Interviewer: The chemical problem is to cover a mixed surface, where leucines and aromatic rings lie among polar and charged groups that are costly to pull out of water. The target is an acylphosphatase from Bacteroidota, and the binder is a nanobody, numbered sequentially along its chain.

Target: MVYAIKLHIEGKVQGVNYRYSAMQQAISLQLCGWVKNNADGTVSAHVEGPKEIVELFITWCKQGPSDAQVLHVEIENAEPENFSEFKIIR

Starting binder: QVQLVESGGGLVQAGGSLRLSCAASGYTDSLLIMGWFRQAPGKEREGVAAMNPDGGTKLYADSVKGRFTISRDKGKNTVYLQMDSLKPEDTATYYCAALTPRRPPSEFNHWGQGTQVTVSS

A model of the two together, with the target as the first chain:
Amino acid sequence: MVYAIKLHIEGKVQGVNYRYSAMQQAISLQLCGWVKNNADGTVSAHVEGPKEIVELFITWCKQGPSDAQVLHVEIENAEPENFSEFKIIR
Amino acid sequence: QVQLVESGGGLVQAGGSLRLSCAASGYTDSLLIMGWFRQAPGKEREGVAAMNPDGGTKLYADSVKGRFTISRDKGKNTVYLQMDSLKPEDTATYYCAALTPRRPPSEFNHWGQGTQVTVSS
């Protein structure tokens, strides 16, 4: 079953390789979707794939790369959109 | 059909270590995404660790980071879970699972029968 979620990520999360690191993790485990910086300094993502891998990915998102300081991750269920890749978007 | 065979479970005292093994057979032409999952009585199954086919990417549940290590034999569909600093909370049935890489992504479609890990205080 393809599982889909949206994430809203707050903290020191821009300018710290967050999006690139998230993309590399997702691609390596064949998760699909997107990640983007928001104008207010936060990061948003849509992630879909096997439920258990998506859940492990969420745990990584709460930590992020070493230079990030993640203060909060909001998680919402989403409808699968059946992306074929994972991209950084604008 | 891919068949998964787990081994290495058992009874161990808190602070101890166990090493779980899982070998996939019946599908020999490609490396699989493989992972370890666990289910304690009365709880939902949760992911413990997952690893891409090349071994270059590993994800862990927050509750096991720094204590558990997933690894695999080079060029084979055999994975291990080294479990160190075990706690009673780690008591569960541990399952190995595998996914043939394809697009679009799909759920894990091969599961082992499970091996019991019991950590006593």
């Amino acid at each position: 079953m393809v599982y889909a979620i949206k994430l809203h990520i707050e903290g020191k999360v821009q300018g710290v390789n967050y999006r690139y690191s998230a993309m590399q993790q997702a691609i390596s485990l064949q998760l699909c979707g997107w990640v983007k910086n928001n104008a207010d300094g936060t990061v948003s993502a849509h992630v879909e794939g096997p439920k258990e891998i998506v859940e492990l990915f969420i745990t990584w998102c709460k930590q992020g790369p070493s230079d990030a300081q993640v203060l909060h991750v909001e998680i919402e269920n989403a409808e699968p959109e059946n992306f074929s890749e994972f991209k950084i978007i604008r | 059909q891919v068949q998964l065979v787990e081994s290495g479970g058992g009874l161990v005292q808190a602070g101890g270590s166990l090493r779980l093994s899982c070998a996939a057979s019946g599908y020999t032409d490609s490396l699989l995404i493989m992972g370890w999952f666990r289910q304690a009585p009365g709880k939902e199954r949760e992911g413990v660790a997952a690893m891409n086919p090349d071994g270059g990417t590993k994800l862990y549940a927050d509750s096991v980071k720094g204590r558990f290590t997933i690894s695999r034999d080079k060029g084979k569909n055999t994975v291990y879970l080294q479990m160190d600093s075990l706690k009673p909370e780690d008591t569960a049935t541990y399952y190995c699972a595998a996914l043939t890489p394809r697009r679009p992504p799909s759920e894990f479609n091969h599961w082992g029968q499970g091996t019991q890990v019991t950590v006593s205080s």

Where do they meet?

Designer: The binder's CDR2 lies against the target's helices, while CDR3 reaches the neighboring loops. All structures and outcomes here are computed, not measured. Each trial is compared with the reference, the best design so far.

Interviewer: Predict what P101S does to target engagement.

Designer: Probably stronger engagement, so it becomes the reference. In CDR3, Pro101 only grazes the target's Gln30, and serine makes no lasting contact. The binder's Leu32 now rests on Gln30, while its Pro105 leaves the target's Cys32. Removing a rigid proline may let the loop settle differently.

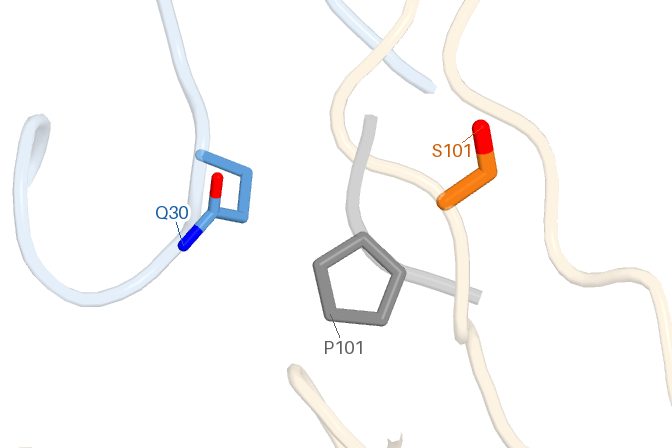
P101S beside the target's Gln30, with the old side chain gray, the new one orange and target residues blue. In every panel, a dashed line is a polar contact in that particular model; a bond that most other predictions lack is treated as absent in the text.

Interviewer: I'm worried G55D might wreck binding. Should I be?

Designer: No, it is predicted to enhance it, and it stays. Gly55 in CDR2 has no stable contact, whereas aspartate hydrogen-bonds to the target's Ser28. The binder's Asn52 also switches from packing against that serine to bonding with its side chain and backbone. This small polar network plausibly explains the gain.

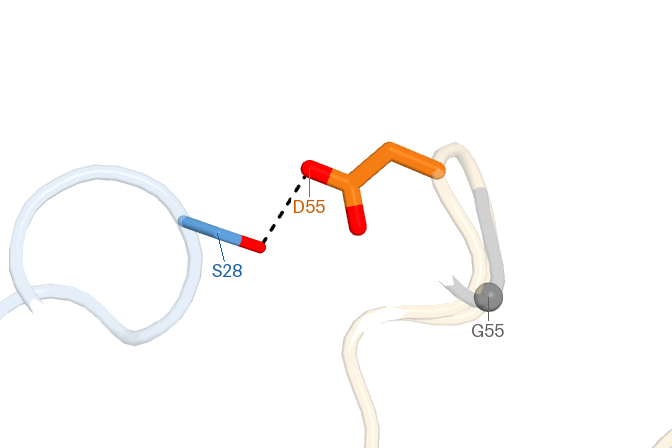
G55D near the target's Ser28, with the old binder overlaid on the new pose.

Interviewer: Hypothetically, would L32Q with P105K make the binder worse or better?

Designer: Far better in the prediction, and both carry forward. Pro105 in CDR3 hardly reaches the target's Val2. Lysine lies along the target's Val2, Cys32, Glu48 and Gly49, forms a salt bridge with Glu48 and bonds to the Phe83 backbone. Its own backbone, which unlike proline's can donate a hydrogen bond, pairs with that of the target's Gln30. In CDR1, Gln32 touches Gln30 less than leucine does. The lysine looks important, but the substitutions arrive together.

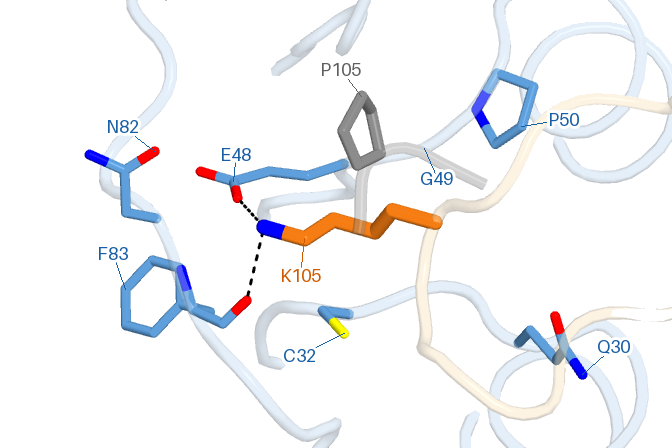
P105K among the target's Gln30, Cys32, Glu48 and Phe83, with the old binder overlaid on the new pose.

Interviewer: What do you predict for S106A with E107Y?

Designer: Probably weaker engagement, so neither is kept. In CDR3, Ala106 sits closer against the target's Gln30 than serine does. Glu107 bonds to the target's Met1 backbone and packs against Pro50, while tyrosine merely brushes Pro50. Those losses may outweigh removing a negative charge near the target's Glu52.

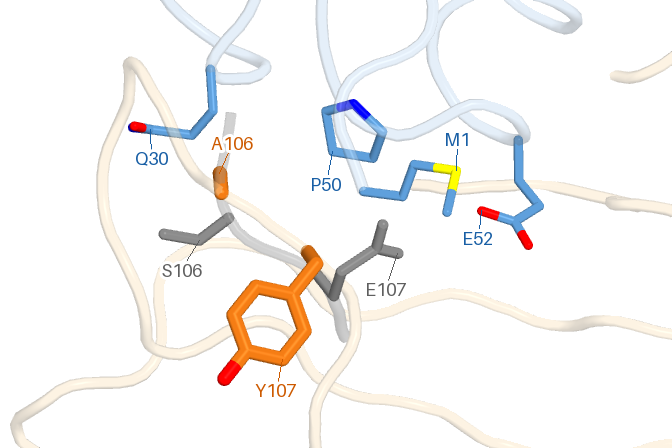
S106A and E107Y with the target's Met1, Gln30, Pro50 and Glu52.

Interviewer: Should I worry that R103Y with P104T might ruin binding?

Designer: Yes, binding is predicted to worsen greatly, and the reference stands. Tyr103 gains a backbone hydrogen bond to the target's Gln30, which arginine only skims. But Thr104 loses proline's contact with the target's Cys32, and the binder's Ser101 and Lys105 lose their backbone bonds to Gln30. The pair seems to unsettle CDR3.

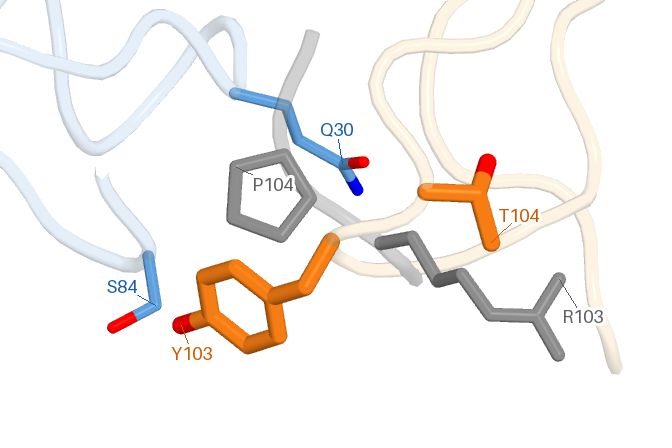
R103Y and P104T with the target's Gln30 and Ser84, the old binder overlaid on the new pose.

Interviewer: Suppose we make K105G and N109D. Worse or better?

Designer: Worse, by prediction, so both are dropped. Gly105 keeps the backbone bond to the target's Gln30 but loses lysine's packing, the Glu48 salt bridge and the bond to Phe83. CDR3 position 109 has no persistent contact either way. The missing lysine side chain is the likelier cause, though it isn't isolated.

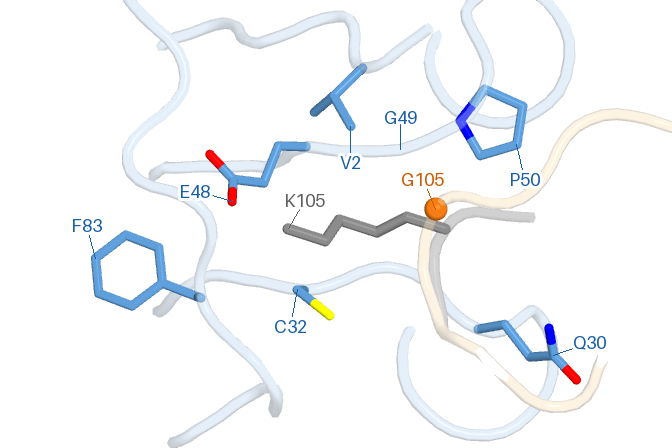
K105G with the target's Val2, Gln30, Cys32, Glu48 and Phe83.

Interviewer: Predict the consequence of L59F.

Designer: Probably much weaker engagement, so leucine stays. Leu59 in CDR2 nestles among the target's Leu29, Leu56, Phe57 and Trp60. Phenylalanine loses the aromatic partners and shifts toward the target's Gln25 and Ser28, and the binder's Asn52 loses a bond to Ser28. I infer that the ring doesn't fit this hydrophobic patch.

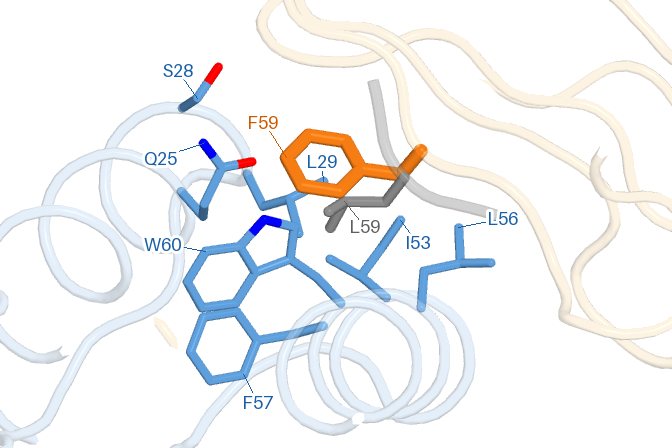
L59F with the target's Gln25, Ser28, Leu29, Leu56, Phe57 and Trp60.

Interviewer: I'm uneasy about L31I with T57I. Could they damage binding?

Designer: No, the prediction improves, and both join the reference. Position 31 in CDR1 makes no regular contact before or after. In CDR2, Thr57 bonds to the target's Ser28 and touches Gln25 and Leu29. Isoleucine gives up the hydrogen bond but lies along the helix at Gln24, Gln25 and Ser28. Nonpolar packing may suit that spot, although the credit belongs to the pair.

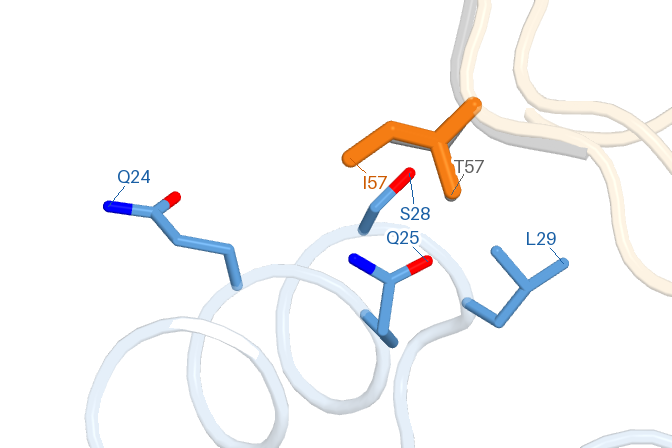
T57I against the target's Gln24, Gln25, Ser28 and Leu29.

Interviewer: Would R103E with S106A hypothetically be worse or better?

Designer: Neither, as modelled, so the reference is unchanged. Glu103 adds a backbone bond to the target's Gln30, Ala106 stays as peripheral as serine, and the binder's Pro104 trades the target's Cys32 for Ser84. Even reversing a charge seems to matter little in this combination.

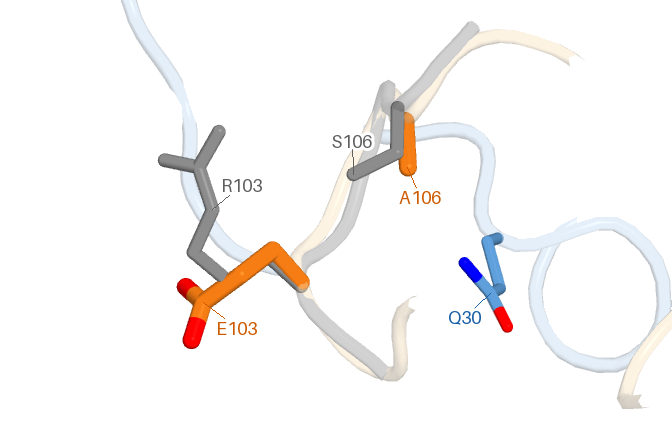
R103E and S106A near the target's Gln30.

Interviewer: And your prediction for L99I with R103E?

Designer: Probably stronger engagement, and both are retained. In CDR3, position 99 only brushes the target's Gln30 and Ile53 with either side chain, and position 103 remains marginal to Gln30. The binder's Lys105 even loses its packing on the target's Val2. The contacts don't explain this gain.

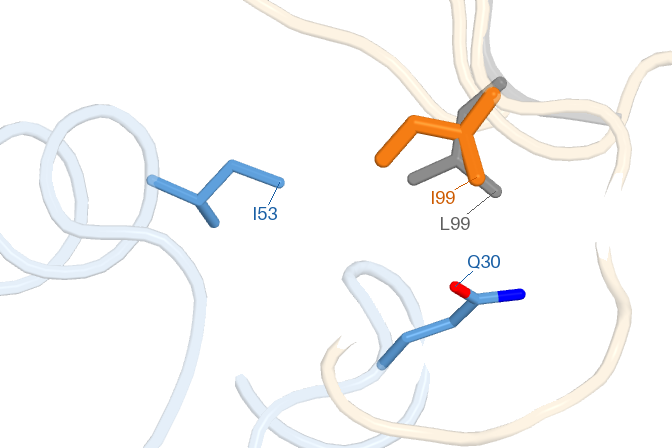
L99I near the target's Gln30 and Ile53.

Interviewer: Should I fear for binding with N52L and D55L?

Designer: Yes, it is predicted to become much worse, so both are discarded. The binder's Asn52 and Asp55 hydrogen-bond to the target's Ser28, which leucine side chains cannot do. Leu52 still presses against it, and Leu55 scarcely reaches it. Covering a hydroxyl while removing its partners is probably costly.

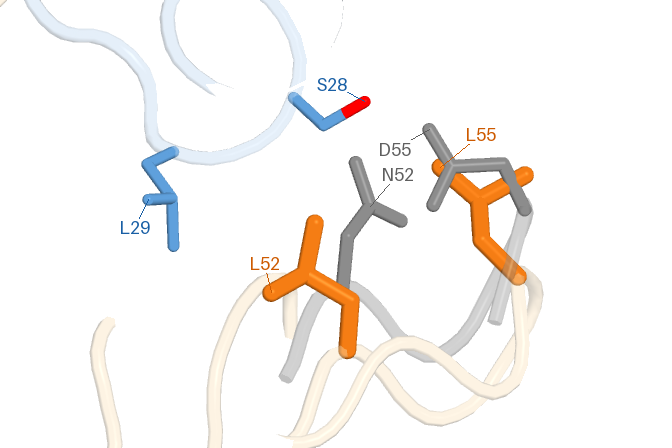
N52L and D55L with the target's Ser28 and Leu29.

Interviewer: Hypothetically, is S106A alone worse or better?

Designer: Neither, according to the prediction, and serine stays. Both side chains just skim the target's Gln30 and Pro50, so the hydroxyl seems dispensable. That points toward E107Y in the earlier loss, though the reference has changed since.

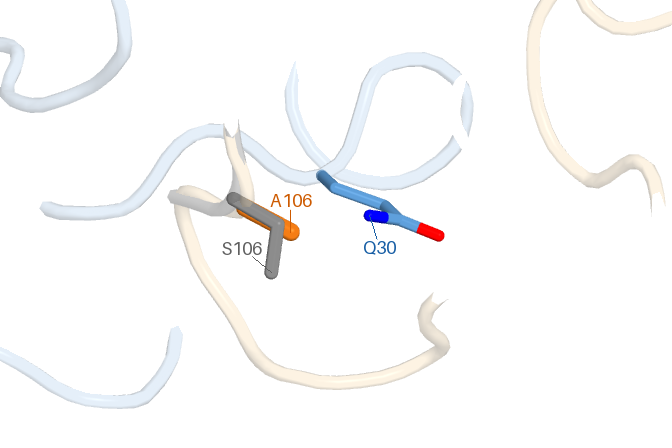
S106A beside the target's Gln30.

Interviewer: Predict how A50L with I57F affects engagement.

Designer: Probably weaker engagement, and neither carries forward. In CDR2, Leu50 packs against the target's Ile53 and Leu56, where alanine makes little contact. Phe57 keeps the target's Gln24, Gln25 and Ser28 but misses Leu29, which Ile57 reaches in this reference. The binder's Tyr60 and Asp62 also lose backbone bonds to the target's Thr59. The added bulk may displace that framework edge.

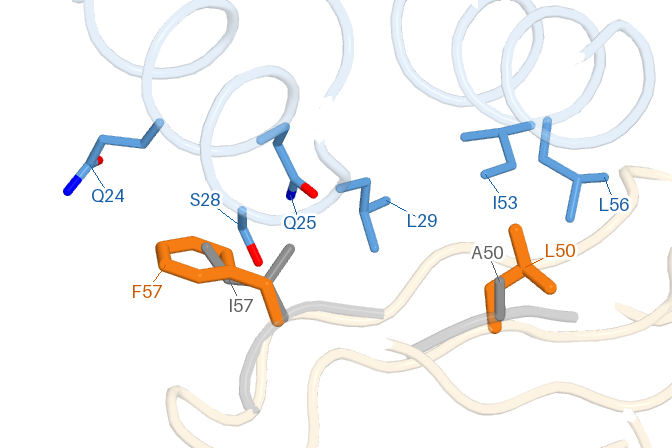
A50L and I57F with the target's Gln24, Gln25, Ser28, Leu29, Ile53 and Leu56.

Interviewer: I'm worried about I33M. Should I be?

Designer: Yes, predicted binding falls sharply, so isoleucine remains. Ile33 in CDR1 rests on the target's Leu29 and Gln30. Methionine keeps Leu29 but swaps Gln30 for Ile53, while the binder's Ile57 loses the target's Gln24 and Gln25. A new salt bridge from the binder's Arg45 to the target's Glu52 doesn't compensate. The compact, branched side chain may seat the neighboring loop better.

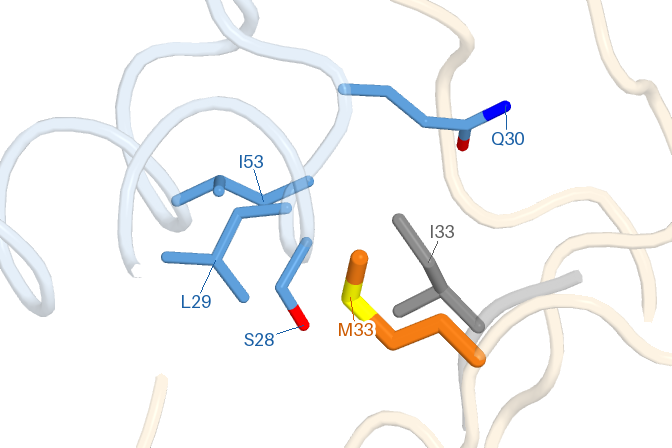
I33M with the target's Ser28, Leu29, Gln30 and Ile53.

Interviewer: What if we make R102Y and P104A: worse or better?

Designer: Far worse in the model, so the reference holds. Tyr102 loses arginine's light touch on the target's Gln30, and Ala104 loses proline's packing on Cys32. Several CDR2 contacts go too. Both trials replacing Pro104 fare badly, suggesting that its ring shapes CDR3, but each includes another substitution.

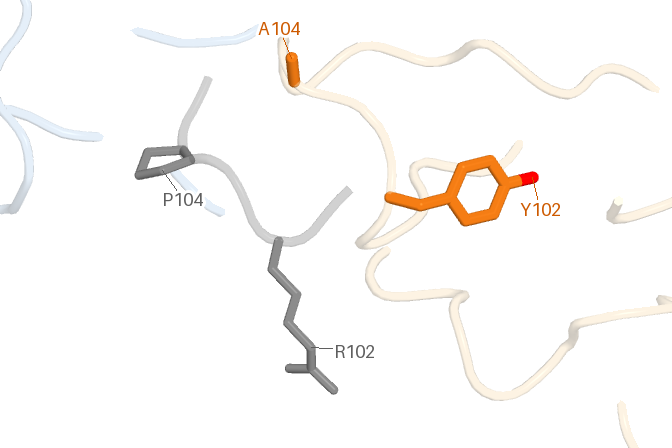
R102Y and P104A, with the old binder overlaid on the new pose and no target residue close enough to draw.

Interviewer: Predict the consequence of N52D with S106D.

Designer: Probably far weaker engagement, and neither is kept. No reliable binding arrangement emerges, so I can't describe new contacts. Aspartate lacks the donor group that the binder's Asn52 can offer the backbone of the target's Ser28, and it adds negative charge near the binder's Asp55. Asp106 puts charge at a peripheral position. Either could contribute.

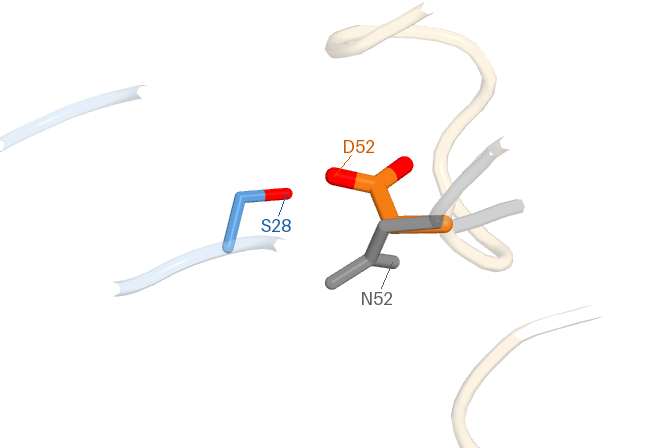
N52D near the target's Ser28, with the variant overlaid on the earlier design's pose.

Interviewer: Might I57L spoil binding? Is that a fair worry?

Designer: Yes, binding is predicted to worsen, and isoleucine stays. Leucine keeps the target's Gln24 and Ser28 but loses Gln25 and Leu29, and the binder's Asp62 loses its salt bridge to the target's Lys62. These side chains are isomers, so the position of the branch appears to matter.

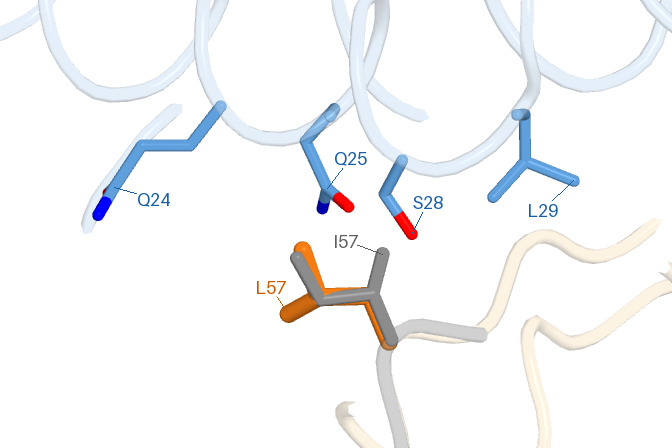
I57L against the target's Gln24, Gln25, Ser28 and Leu29.

Interviewer: Which design comes out best overall?

Designer: The one carrying L31I, L32Q, G55D, T57I, L99I, P101S, R103E and P105K. It is predicted to bind far better than the start, with a confidently modelled interface.

Final binder: QVQLVESGGGLVQAGGSLRLSCAASGYTDSIQIMGWFRQAPGKEREGVAAMNPDDGIKLYADSVKGRFTISRDKGKNTVYLQMDSLKPEDTATYYCAAITSREPKSEFNHWGQGTQVTVSS

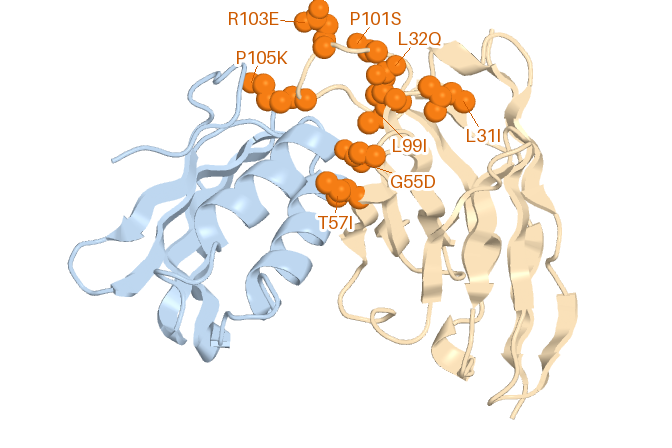
The whole final complex, with the target pale blue, the binder pale orange and the side chains that differ from the start as orange spheres.

Interviewer: What does this target want from a binder?

Designer: Along its helices, the predictions favor aliphatic side chains of the right shape: the binder's Leu59 in the patch around the target's Trp60, Ile57 along Gln24 to Leu29, and Ile33 over Leu29 and Gln30. The target's Ser28 wants polar partners, supplied by the binder's Asn52 and Asp55.

In CDR3, they favor a long, positive side chain like Lys105 reaching the target's Glu48, backbone bonds from Ser101 and Lys105 to the target's Gln30, and probably keeping Pro104 and Glu107. Binder positions 103 and 106 look more tolerant.

They argue against aromatic bulk at binder position 59, methionine at 33, leucine at 57, and stripping the hydrogen-bond partners from the target's Ser28. Even a conservative substitution can cost contacts elsewhere, so a promising new contact counts only if the rest of the interface holds.